Client: What is the target, and where does the binder sit?

Consultant: It is an AP-4 complex subunit sigma-1/sw-like protein from Daphnia, possibly just one domain. The binder, a nanobody, is modelled against a largely helical surface with hydrophobic patches and polar edges. All structures and outcomes here are computed, not measured.

Client: These are the sequences, each numbered sequentially rather than by an antibody scheme.

Target: MFRFCAISNLNGEVKFSHYFESVLCAVTNLEREVVQECLNTGDKQGVIKRSDCLAVFKREGILCVVIGAVPSANVNIASDLLHCFAFILTNHLKNKTEMQTVHNKEVIHNILTQMVRGSVLETRISHIPALHDFQMQGGSEY

Starting binder, our first reference: QVQLVESGGGLVQAGGSLRLSCAASGSIAGALLTGWYRQAPGKQRELVAAIMRPGIIIYADSVKGRFTLSRDNAKNTVYLQMNSLKPEDTAVYYCNVYTGTAYWGQGTQVTVSS

Is L33G, in the binder's CDR1, an upgrade for binding?

Consultant: No, it's a predicted downgrade. The binder's L33 rests against the target's C84, F87 and I88, and with glycine no reliable pose emerges. Glycine removes the side chain and loosens the backbone, and either could matter.

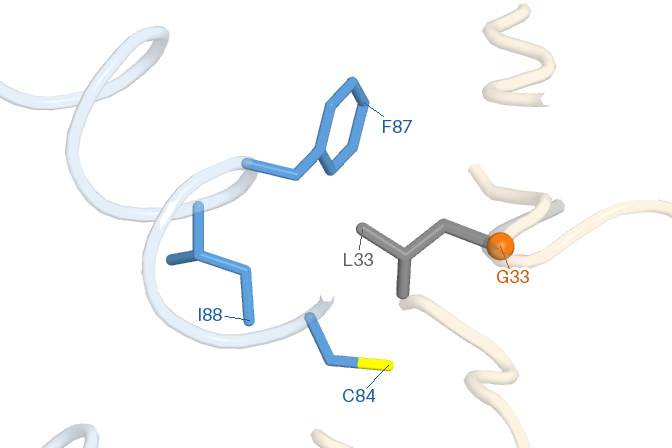
L33G beside target C84, F87 and I88, with the old side chain gray, the new residue orange and the target blue. In every panel, a dashed line is a polar contact in that particular model; some don't hold up in repeat predictions, and the text doesn't count them.

Client: What is the expected binding outcome of R53M, in CDR2?

Consultant: Probably diminished binding. R53 forms a salt bridge with the target's D80. Methionine is long but uncharged, so losing that pairing may be why the placement becomes uncertain.

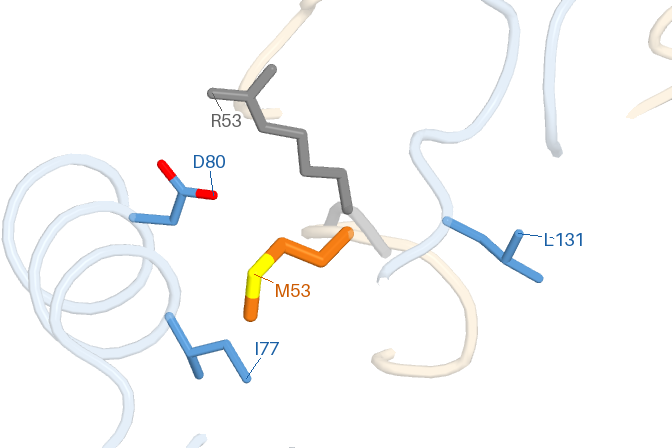
R53M with target I77, D80 and L131.

Client: Do I57P and I58L in CDR2, with Y98D in CDR3, weaken the interaction?

Consultant: No, it is predicted to be essentially unaffected, so the reference stays. Position 57 makes no steady contact either way, and leucine keeps I58's packing against target Q114 and M115. D98 trades tyrosine's contact with target F87 for a hydrogen bond to H83. The binder shifts, losing the R53 salt bridge while its L47 reaches target H92, so gains may offset losses.

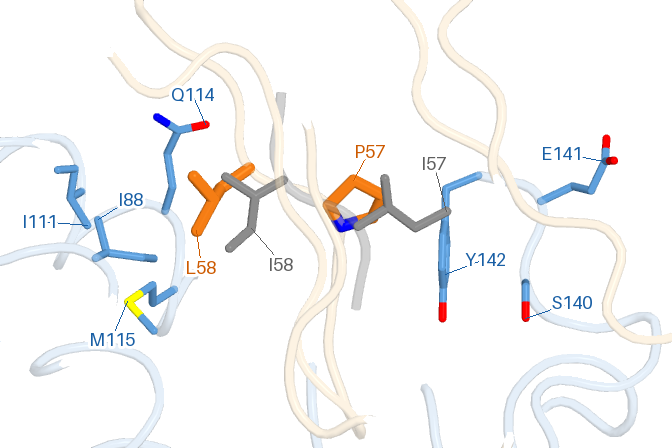
I58L and I57P with target I88, I111, Q114 and M115.

Client: Predict how A29I and L32F in CDR1, plus Y98W, affect complex formation.

Consultant: It is predicted to be strongly disfavoured. A29 has no steady partner, while L32 meets target D80 and Y98 meets F87. Every replacement is bulkier, and the candidate finds no dependable pose. Crowding is plausible, but I can't single out one change.

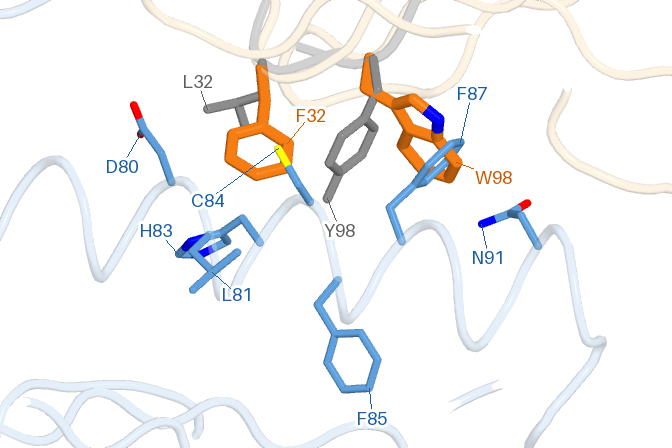
L32F and Y98W laid onto the reference pose, near target D80, H83, C84 and F87.

Client: Are R53N, G55T and I58Y, all in CDR2, an upgrade?

Consultant: No, a predicted downgrade, with no trustworthy pose. Asparagine cannot keep the salt bridge to target D80, tyrosine puts a large ring where I58 meets Q114 and M115, and threonine restricts a glycine position that has no steady contact. Any of these could contribute.

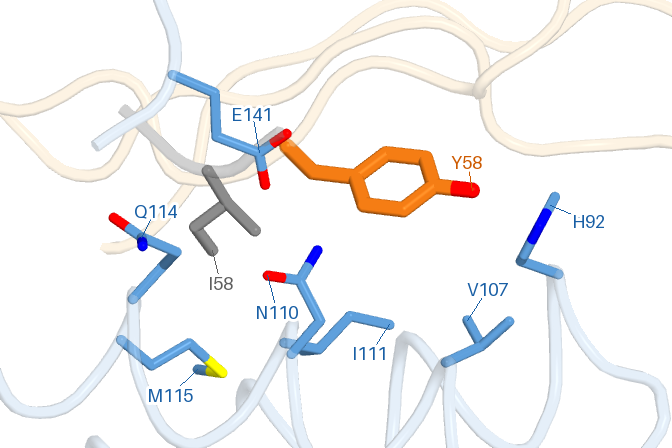
I58Y with target N110, I111, Q114 and M115.

Client: What should we expect from Y98A alone?

Consultant: Probably greatly diminished binding. The binder's Y98 lies against the target's F87, and with alanine the docking is unresolved. A methyl group presumably offers too little reach for either packing or polar contact here.

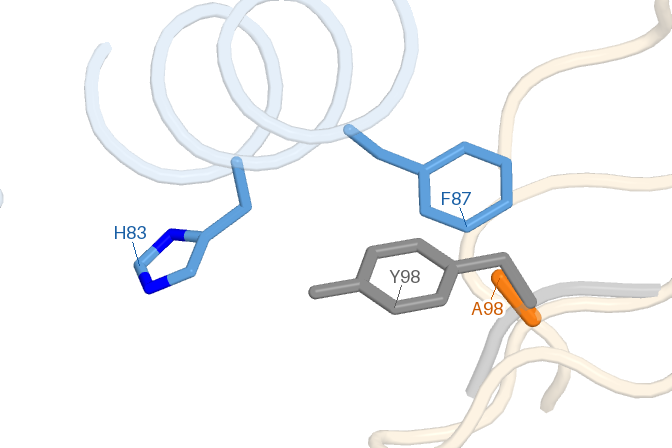
Y98A laid onto the reference pose, beside target H83 and F87.

Client: Does L33F weaken the interaction?

Consultant: Yes, it is predicted to. Leucine's contacts with target C84, F87 and I88 give way to an uncertain pose. Phenylalanine is hydrophobic too, but its rigid ring may not fit so close to the helix.

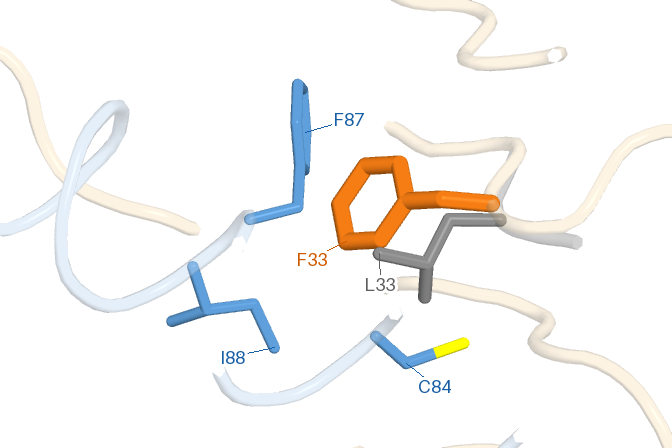
L33F with target C84, F87 and I88.

Client: How does P54T, in CDR2, affect complex formation?

Consultant: It is predicted to be strongly favoured, and this becomes the reference. Both residues touch the target's E122, so that contact explains little. The binder shifts: its I56 leaves target S119 and gains M115, and its framework R45 no longer sits near the like-charged K94. Removing proline's constraint may let the loop settle better.

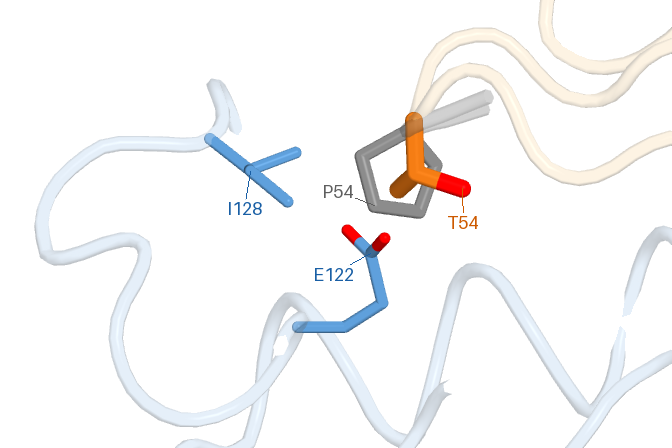
P54T, with the old binder laid onto the new pose, near target E122 and I128.

Client: Are L32A, I56F in CDR2, and Y98W an upgrade on that reference?

Consultant: No, they are a large predicted downgrade. The binder's L32 now touches target L131, I56 touches M115, and Y98 still meets F87. Shrinking the first while enlarging the others leaves no credible pose, and their effects can't be separated.

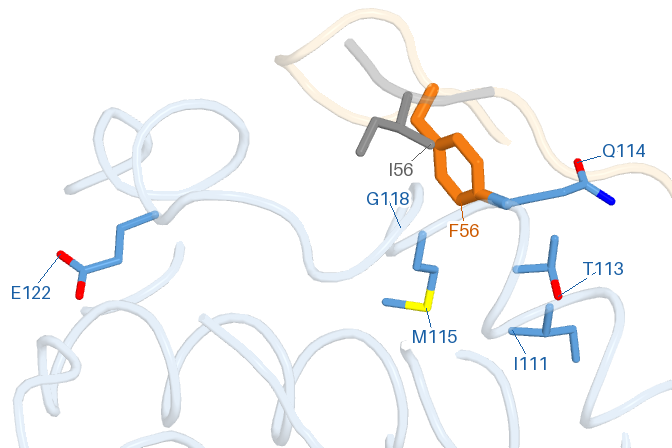
I56F with target Q114, M115, G118 and E122.

Client: What is the expected outcome of G30A and L33F in CDR1, with Y59E in CDR2?

Consultant: Probably much weaker binding, with the placement undetermined. G30 only grazes target F134. Y59 hydrogen-bonds to Q114 through its backbone, which glutamate could in principle retain. L33F, beside C84, F87 and I88, is a suspect because it also fares poorly alone, though the others may add to the loss.

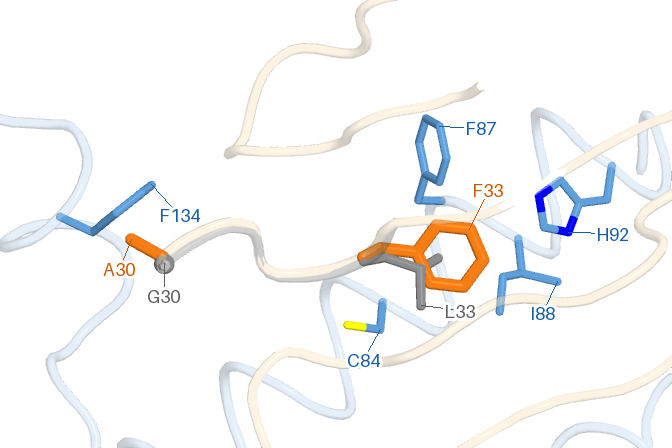
L33F and G30A laid onto the reference pose, near target C84, F87, I88 and F134.

Client: Does L32Y, with Y98N and T99M in CDR3, weaken the interaction?

Consultant: Yes, severely, by prediction. In the reference these positions meet target L131, F87 and F134 respectively, whereas the candidate has no settled pose. Asparagine gives up a ring and the other two add bulk, perhaps spoiling the fit along these hydrophobic residues.

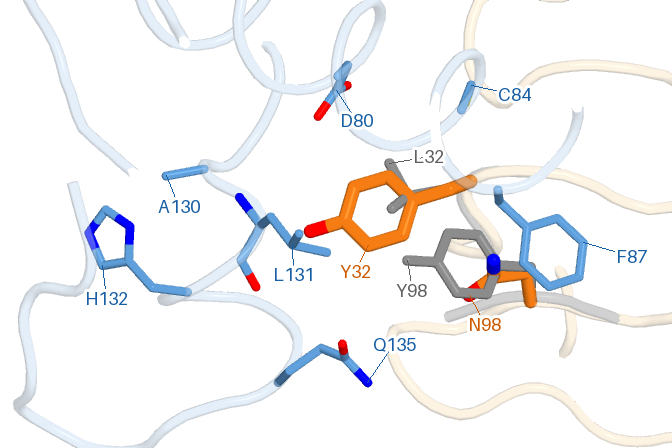
L32Y and Y98N laid onto the reference pose, near target D80, C84, F87 and L131.

Client: What do G30F, I56F and Y98M do to complex formation?

Consultant: It is predicted to be strongly disfavoured. Yet F30 leans on target F134 where glycine only brushed it, F56 moves from M115 to Q114 and R117, and M98 keeps F87. The shifted binder even gains contacts elsewhere, such as its Y37 with F87. The contacts don't explain the loss, and added packing alone is a poor guide.

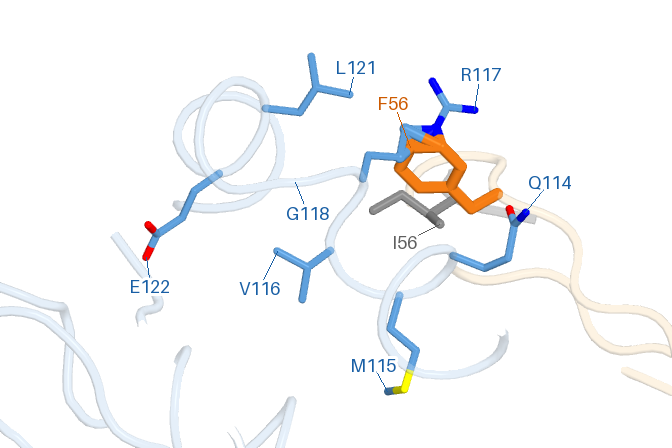
I56F with target Q114, M115 and R117.

Client: Is T99S an upgrade?

Consultant: No, it's a predicted sideways move, and we keep threonine. T99 rests on target F134, while serine, a methyl group smaller, just skims M136. The F134 contact seems to contribute little.

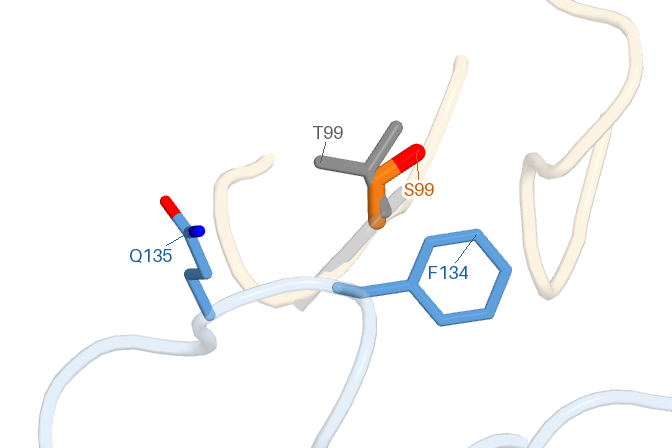
T99S with target F134 and Q135.

Client: What is the expected outcome of L32I?

Consultant: Probably improved binding, making this the reference. As the pose shifts, position 32 leaves the target's loop residue L131 for H83 and C84 on the helix. Isoleucine is the same size but branches nearer the backbone, a shape that may suit that surface better.

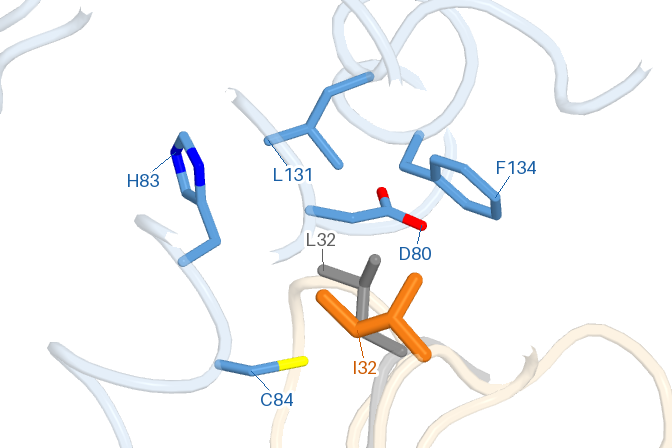
L32I with target D80, H83, C84 and L131.

Client: Do G30S, L33S and I56S weaken the interaction?

Consultant: No, it is predicted to tighten, and all three carry forward. S30 grazes target F134 as glycine did. S33 gives up leucine's packing and only brushes C84. S56 loses isoleucine's contact with L121 but stays against M115 and hydrogen-bonds to its backbone. The pose shifts, bringing the binder's I32 onto target D80 and Y98 onto H83. Smaller side chains may allow better seating, though no single serine can take the credit.

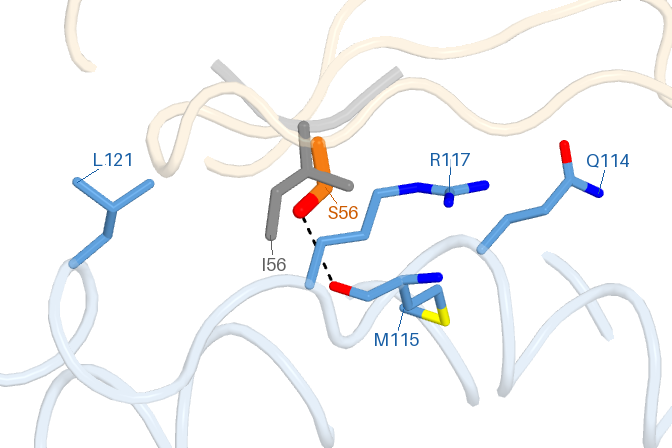
I56S with target Q114, M115, R117 and L121.

Client: Predict the effect of I58F on complex formation.

Consultant: It is predicted to be strongly disfavoured. I58 nestles against target I111, Q114 and M115, and phenylalanine leaves no convincing pose. Since leucine is tolerated in one combination and tyrosine belongs to an unfavourable one, I infer that this spot suits an aliphatic side chain better than a ring.

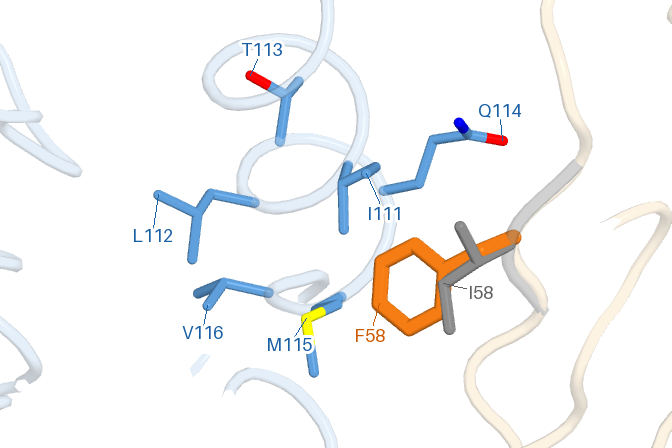
I58F laid onto the reference pose, near target I111, Q114 and M115.

Client: Which design is best overall?

Consultant: The one carrying P54T, L32I, G30S, L33S and I56S. Its modelled interface is confident, and its predicted binding is far better than the start's.

Final binder: QVQLVESGGGLVQAGGSLRLSCAASGSIASAISTGWYRQAPGKQRELVAAIMRTGSIIYADSVKGRFTLSRDNAKNTVYLQMNSLKPEDTAVYYCNVYTGTAYWGQGTQVTVSS

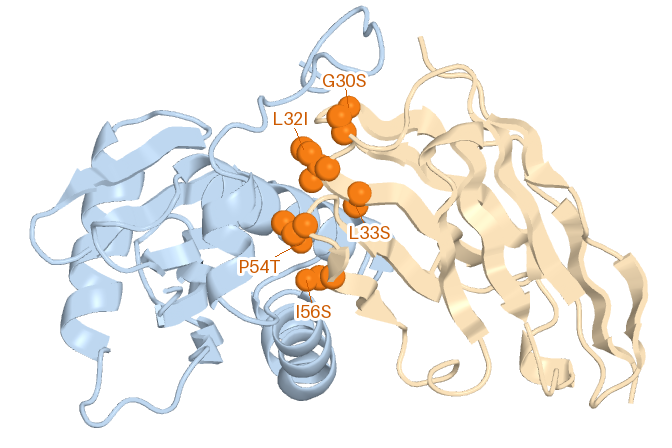
The whole final complex, target pale blue and binder pale orange, with side chains that differ from the start as orange spheres.

Client: So what does this target want from a binder?

Consultant: The predictions favour covering the helix from target D80 to H92. Its F87 is surrounded by the binder's Y37, N96, Y98, A102 and W104, while I32 and M52 cover C84. Isoleucine is preferred to leucine at binder position 32. Tyrosine serves well at 98 and alanine does not, although aspartate, bonding to target H83, is tolerated in one combination. Arginine is favoured at 53, where it pairs with target D80 and hydrogen-bonds to the backbone of P129.

The other main patch runs from target N110 to M115. It suits a branched aliphatic residue at binder position 58, flanked by hydrogen bonds from S56 to M115's backbone, Y59's backbone to Q114, and D61 to N110. Threonine, which ends up against target I125, is strongly preferred to proline at 54, and serines at 30, 33 and 56 are favoured as a set.

The predictions argue against glycine or phenylalanine at 33, methionine at 53 and phenylalanine at 58. New aromatic rings at 30, 32, 56 and 98 also call for caution, though they appear only in combinations. Overall, the modelled site rewards a good fit over added bulk.